# Shaping a minibinder against a DinB-like protein

The surface this binder covers is built from several helices and their connecting loops, with exposed aromatic rings set among charged side chains. It belongs to a DinB-like domain-containing protein from unclassified Theionarchaea.

Target sequence: MPLETIRLYKCPQFLSMKQGIVDDLKKARKELLSVTEGLTGDLRITKKWSLKDVLSHIIGWDYHTVRAIEECLKGKRPFYFDLNWDVLNEEEVQKRRKLSFNDVLKELEQSHEVLLDLVSNLPEDRLTEYHGHRWKRYKITPQSMLQAAIDHDFFHVQKIQEAANQQ

The starting design is an 86-residue minibinder: NALEILKKVKREVLKDVEDMDLYKMMAGSGDDDDEQNKKTQRRVFIRNVYNRMKRMLKIQGLSHLLEPLEELFEEIKKEVKEEEKQ

Predicted structure:
Amino acid sequence: MPLETIRLYKCPQFLSMKQGIVDDLKKARKELLSVTEGLTGDLRITKKWSLKDVLSHIIGWDYHTVRAIEECLKGKRPFYFDLNWDVLNEEEVQKRRKLSFNDVLKELEQSHEVLLDLVSNLPEDRLTEYHGHRWKRYKITPQSMLQAAIDHDFFHVQKIQEAANQQ
Amino acid sequence: NALEILKKVKREVLKDVEDMDLYKMMAGSGDDDDEQNKKTQRRVFIRNVYNRMKRMLKIQGLSHLLEPLEELFEEIKKEVKEEEKQ
């Protein structure tokens, strides 16, 4: 497989990889907030999770992504590789179950700022730093974990939109 | 040539769609429709890859490849949808 094919599709060759990632993080979070506008925190998204619960879960993954990138930069595998993800996800929901919807929305902005600050402080040449950890075809680098965070926001945008359209 | 590169991209995108394990991280424990979440994940992934490649082609002055790229991704979506029926 040609290196140009991999680079064009998996994106290491943008004029500024960091700026492209920052732009995509902001776009995804903006769409997430936009699709949430005018909805109640009680809107059912999945069997167990309301809209507020989904946003609480996303907050958790913002912080997990920050931690996992910091671990990657020290040569360590992401901490969540060794955990049950269903348990991890439910813990983040339960942590925030008693917060108001508005408080969760405020924390969602705060966790996003923490993630953006991490990215802004990463040197461009460390975004692709690879220490041999991977999940099948998925190499663990700061760039790949940030792309997963972007995709995760877009996944929930779609799920929230689908739930809203069923009302 | 550029068209042959796009054909190789199709193969790699299809492999990555098959190997997506992000469902466990993204779905959470409150979701009963595991297959529907996987469909959503695949569609979001394909759309995101398409948009990134479109942006890259424009930046590099390769806009004549935008129509072939769009056709390629319509093929990818169609093949993924057909495989989901099995």

All structures and binding effects here are computed, not measured. Every change is made in the binder, and each step builds on the best design so far.

## Helices 2 and 3 and the loop between them

The Asp32Asn/Arg55His mutant should bind less avidly than the starting design. Loop residue 32 only grazes target Lys47 before the change, whereas Arg55 in helix 3 forms a salt bridge with target Asp24. Neither replacement keeps a steady contact. Histidine is shorter than arginine and mostly uncharged, so the lost bridge is a plausible cost.

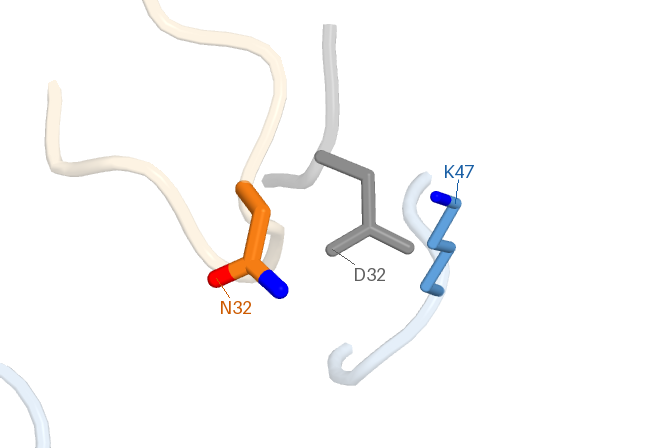
Asp32Asn beside target Lys47, with the old side chain gray, the new one orange and target residues blue. The close-ups each come from a single predicted structure, whose polar contacts are dashed; the discussion ignores those that don't recur across predictions.

One would expect the Lys8Asn/Val44Met variant to bind more weakly. Position 8 in helix 1 gives up only a glancing contact. In helix 3, Val44 rests against target Phe154 and Phe155, while the longer methionine trades Phe155 for Gln158. A compact side chain may fit these rings better.

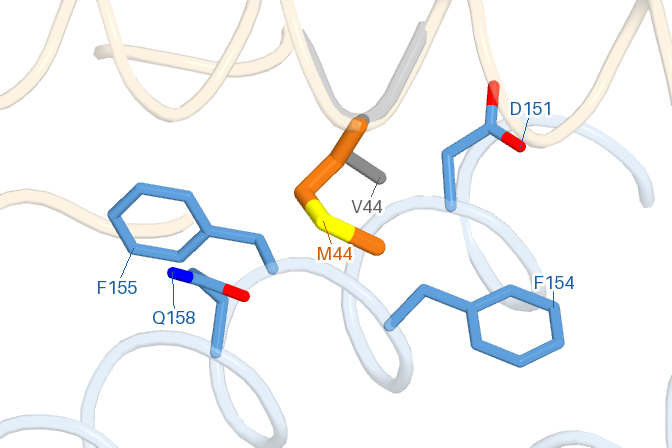
Val44Met with target Asp151, Phe154, Phe155 and Gln158.

For Met25Tyr/Met26Leu/Asp32Val, the computed effect on binding is negative. In helix 2, Tyr25 keeps target Trp85 and adds Trp61, while Leu26 stays against target His152 and gains backbone hydrogen bonds. Val32 makes no lasting contact. Those gains do not explain the result, though binder Asp21 loses its hold on target Trp135.

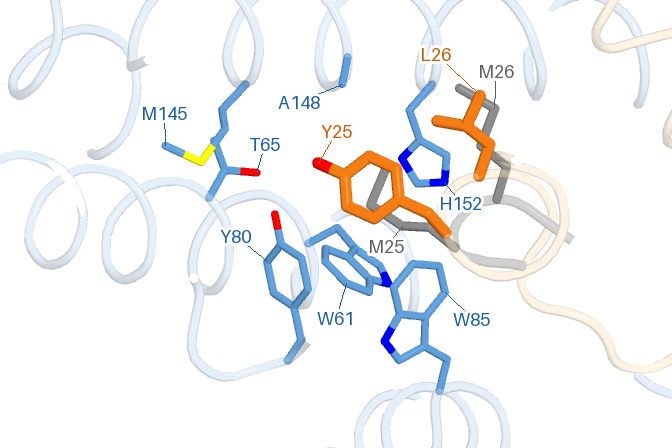
Met25Tyr and Met26Leu near target Trp61, Trp85 and His152.

According to the prediction, Asp21Pro/Arg55Val binds far worse. Asp21 in helix 2 normally hydrogen-bonds to target Trp135 and pairs with target Lys136, and Arg55 pairs with target Asp24. The variant cannot be placed reliably on the target. Losing both charges may be responsible, as may proline's constraint on the backbone.

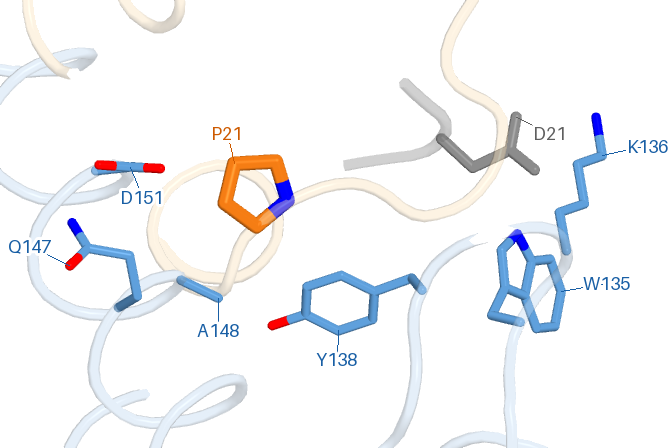
Asp21Pro, laid onto the earlier design's pose, near target Trp135 and Lys136.

## Helices 1 and 3 and the target's flanking loops

The Glu12His/Phe45Tyr/Arg55Leu mutant should bind less avidly. In helix 1, Glu12 lies against target Tyr9 and pairs with target Arg137; histidine does neither. Tyr45 in helix 3 also leaves that tyrosine, and Leu55 cannot pair with target Asp24. Binder Arg52 takes over that bridge, apparently without making up for the losses.

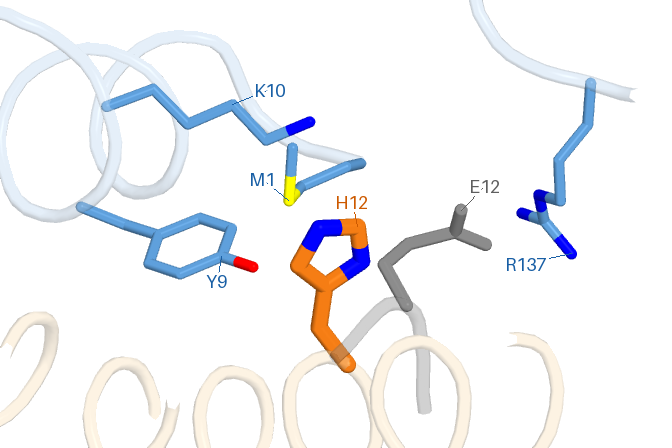
Glu12His among target Met1, Tyr9, Lys10 and Arg137.

Asp31Ser/Asn37Phe would be expected to bind more weakly. Loop residue 31 loosens its contact with target Thr46. In helix 3, Phe37 lies against target Phe155 as asparagine did, but cannot make the hydrogen bond to target Lys159. This spot may need a polar group more than another ring.

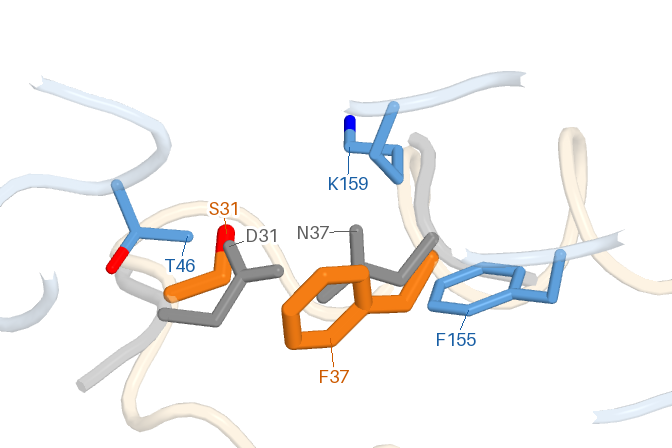
Asp31Ser and Asn37Phe with target Thr46, Phe155 and Lys159.

Glu12Ala/Val13Phe/Gln36Arg is computed to be unfavorable for binding. Both helix 1 positions lose target Tyr9, and the bridge from position 12 to target Arg137 disappears. Arg36, replacing a helix 3 residue with no steady partner, brings a positive charge near target Lys159. Lost packing and repulsion could both contribute, and the binder shifts position.

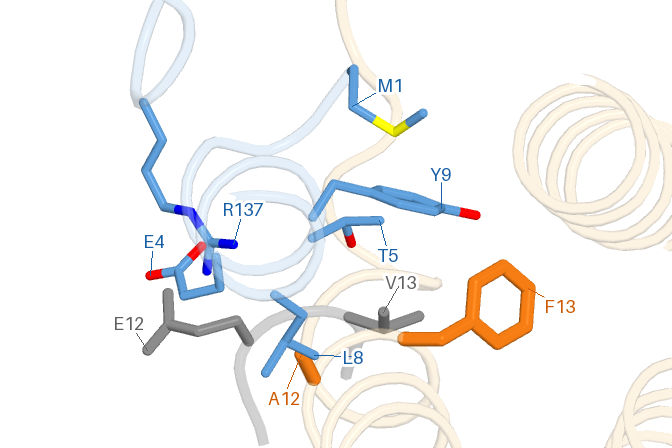
Glu12Ala and Val13Phe near target Tyr9 and Arg137.

The prediction has Asp16Glu/Gln36Glu/Arg55Val binding worse. Asp16 in helix 1 hydrogen-bonds to target Tyr9 and pairs with target Lys10 and Arg137. Glutamate has the same charge but keeps none of these contacts, suggesting that length matters. Glu36 finds no partner, Val55 drops the bridge to target Asp24, and the binder again moves.

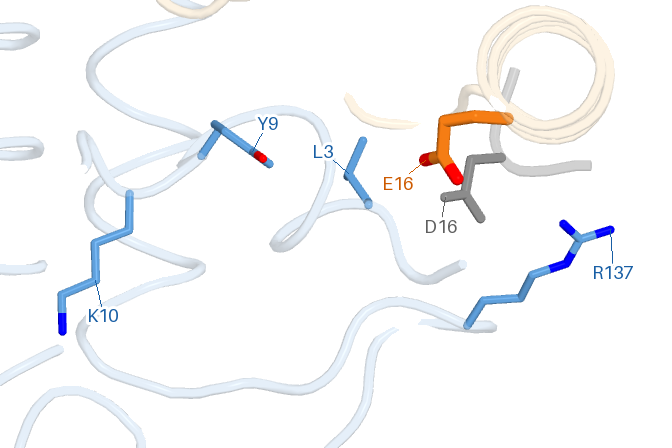
Asp16Glu near target Tyr9, Lys10 and Arg137.

The Gly30Asp/Asp31Glu/Val49Arg mutant should bind less avidly. Loop residue 30 remains marginal, and Glu31 leaves target Thr46. In helix 3, Arg49 gives up valine's packing on target Tyr9 to reach target Gln147 and pair with Asp151. Meanwhile, binder Glu12 and Asp16 lose their bridges to target Arg137, which may outweigh the new one.

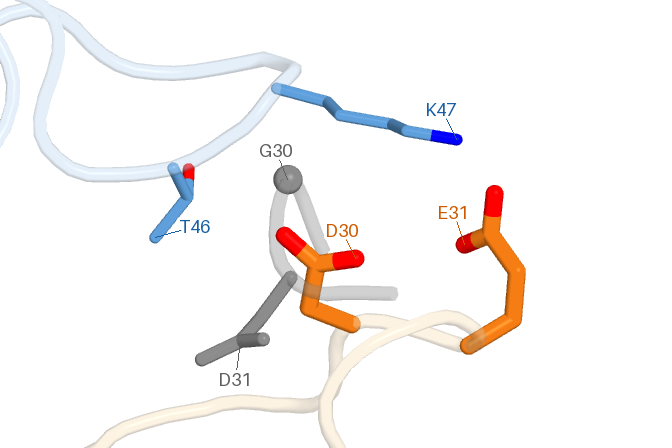
Gly30Asp and Asp31Glu near target Thr46 and Lys47, with the old binder laid onto the new pose.

## The target's aromatic residues

One would expect Asp21Glu/Leu22Phe to bind more tightly than the best design so far, which is still the starting one. Glu21 only brushes target Trp135 and loses the bridge to target Lys136. However, Leu22 in helix 2 has no steady partner, whereas Phe22 nestles among target Tyr80, Trp85, Trp135 and Tyr138. Filling this cluster with a broad, nonpolar ring is the likely benefit, although neither change is tried alone. Both are carried forward.

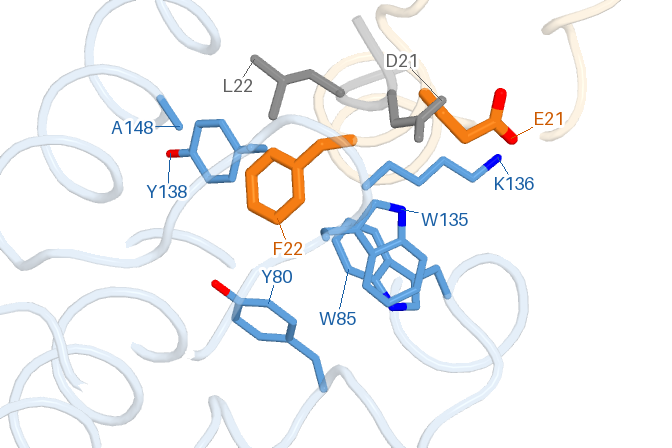
Asp21Glu and Leu22Phe with target Tyr80, Trp85, Trp135, Lys136 and Tyr138.

Against this new best design, Met26Gln/Asn48Asp has a strongly negative computed effect on binding. Met26 now packs against target Trp61, Trp85, Ala148 and His152, with backbone hydrogen bonds to target His57, Trp61 and Asn89. Polar glutamine retains only His152. In helix 3, Asp48 replaces a hydrogen bond to target Asp151 with two neighboring negative charges. Either mismatch could be costly.

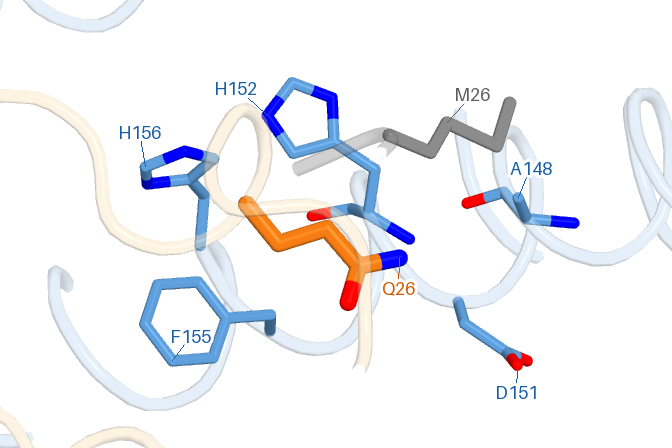
Met26Gln near target Ala148 and His152, with the old binder laid onto the new pose.

According to the prediction, Asp31Gln/Val44Trp/Leu57Met binds much worse. Trp44 keeps target Phe154 and Phe155, exchanging Gln158 for Asp151, while position 57 in helix 3 stays uninvolved. Gln31 moves from the fringe of target Thr46 and Lys47 to Phe155, and binder Gly28 and Ser29 lose hydrogen bonds to the target. Tryptophan's bulk or the altered loop may be the cause.

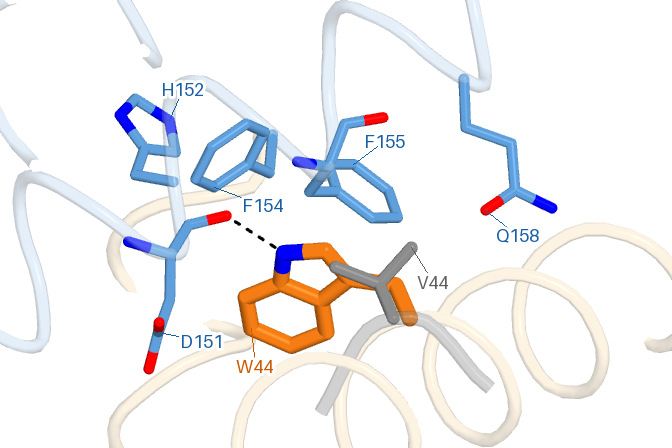
Val44Trp with target Asp151, Phe154, Phe155 and Gln158.

The Phe22Tyr/Arg52Gln mutant should bind about as well as the best design so far. Tyr22 stays in the aromatic cluster, losing target Trp85 but adding Ile140, Ala148 and a hydrogen bond to Tyr80. In helix 3, Gln52 keeps the hydrogen bond to target Gln147 but loses the bridge to target Asp151. The changes may each be neutral or may cancel, and neither is kept.

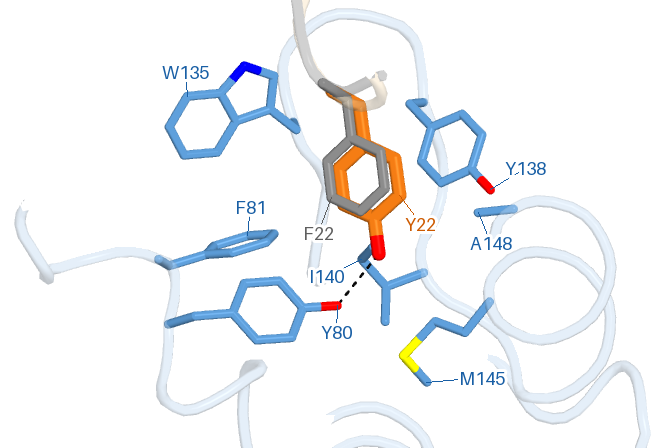
Phe22Tyr among target Tyr80, Trp135, Tyr138, Ile140 and Ala148.

## Around target Arg137, Tyr138 and Asp24

Asp16Glu/Asp31Ser would be expected to bind far more weakly. Glu16 loses aspartate's bridge to target Arg137 and merely grazes target Tyr138, while Ser31 gives up only faint loop contacts. The binder shifts, and its Glu12 also loses that bridge. Both variants carrying Glu16 move in this way, hinting that the shorter aspartate helps position helix 1.

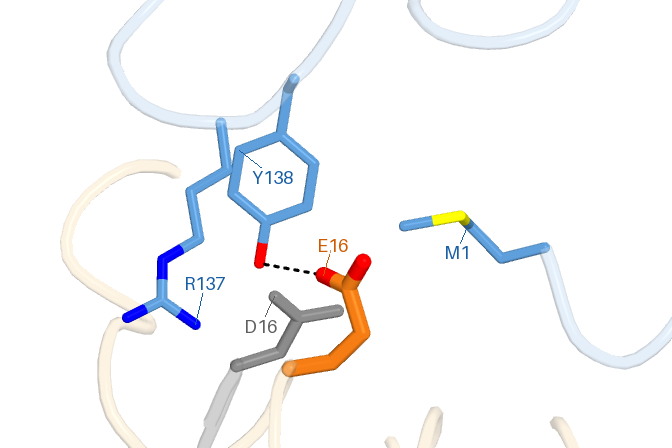
Asp16Glu near target Met1, Arg137 and Tyr138.

For Phe22Leu/Ser29Thr, the computed effect on binding is negative. Leu22 touches target Tyr138 and Ala148 but misses Tyr80, Trp85 and Trp135. Loop residue 29 still packs against the target but loses its hydrogen bond to target Thr46. The result supports a ring at position 22, though threonine may share the cost.

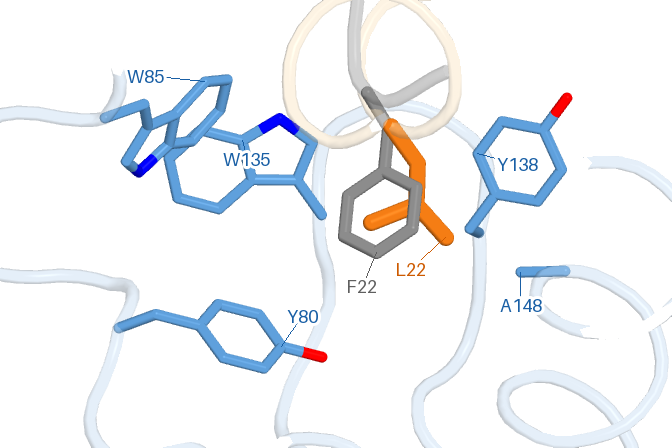
Phe22Leu with target Tyr80, Trp85, Trp135, Tyr138 and Ala148.

Lys24Leu/Asn51Arg/Lys58Arg is predicted to bind better than the best design so far. Binder positions 24 and 58 have no steady target contact before or after. In helix 3, Arg51 reaches a surface that asparagine does not, pairing with target Asp24 and lying against target Lys27 and Phe154. Its length and charge probably account for the gain, though indirect help from the other changes remains possible. All three are kept.

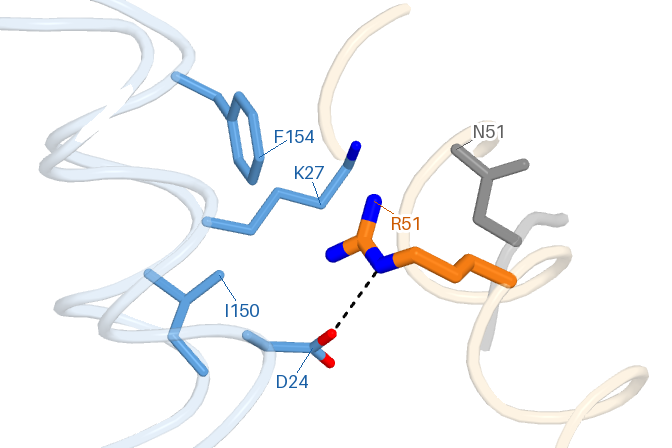
Asn51Arg with target Asp24, Lys27, Ile150 and Phe154.

## What this target wants from a binder

The best design overall carries Asp21Glu/Leu22Phe/Lys24Leu/Asn51Arg/Lys58Arg. Its interface is modelled with confidence, and its predicted binding is far better than that of the starting design.

Final sequence: NALEILKKVKREVLKDVEDMEFYLMMAGSGDDDDEQNKKTQRRVFIRNVYRRMKRMLRIQGLSHLLEPLEELFEEIKKEVKEEEKQ

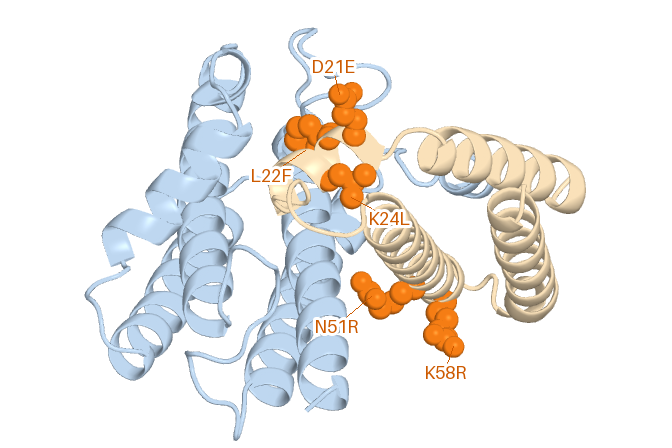
The final complex, with the target pale blue, the binder pale orange and side chains that differ from the start shown as orange spheres.

Because every step combines changes, preferences at single positions are inferences. In helix 2, the predictions favor an aromatic ring at binder position 22 to fill the cluster of target Tyr80, Trp85, Trp135 and Tyr138. Phenylalanine serves, and tyrosine appears tolerated. Flexible, nonpolar methionines suit positions 25 and 26.

In helix 3, they favor arginines at 51 and 55 facing target Asp24, and compact valines at 44 and 49 against target Phe154 and Tyr9, respectively. Asparagines at 37 and 48 supply hydrogen bonds to target Lys159 and Asp151. In helix 1, they favor Glu12 and the short Asp16 beside target Arg137, with Val13 against target Tyr9.

The predictions argue against proline at binder position 21, glutamate at 16, glutamine at 26 and larger side chains at 44. They also disfavor stripping the charge from 12 or 55, and placing like charges together, as with an acid at 48 beside target Asp151.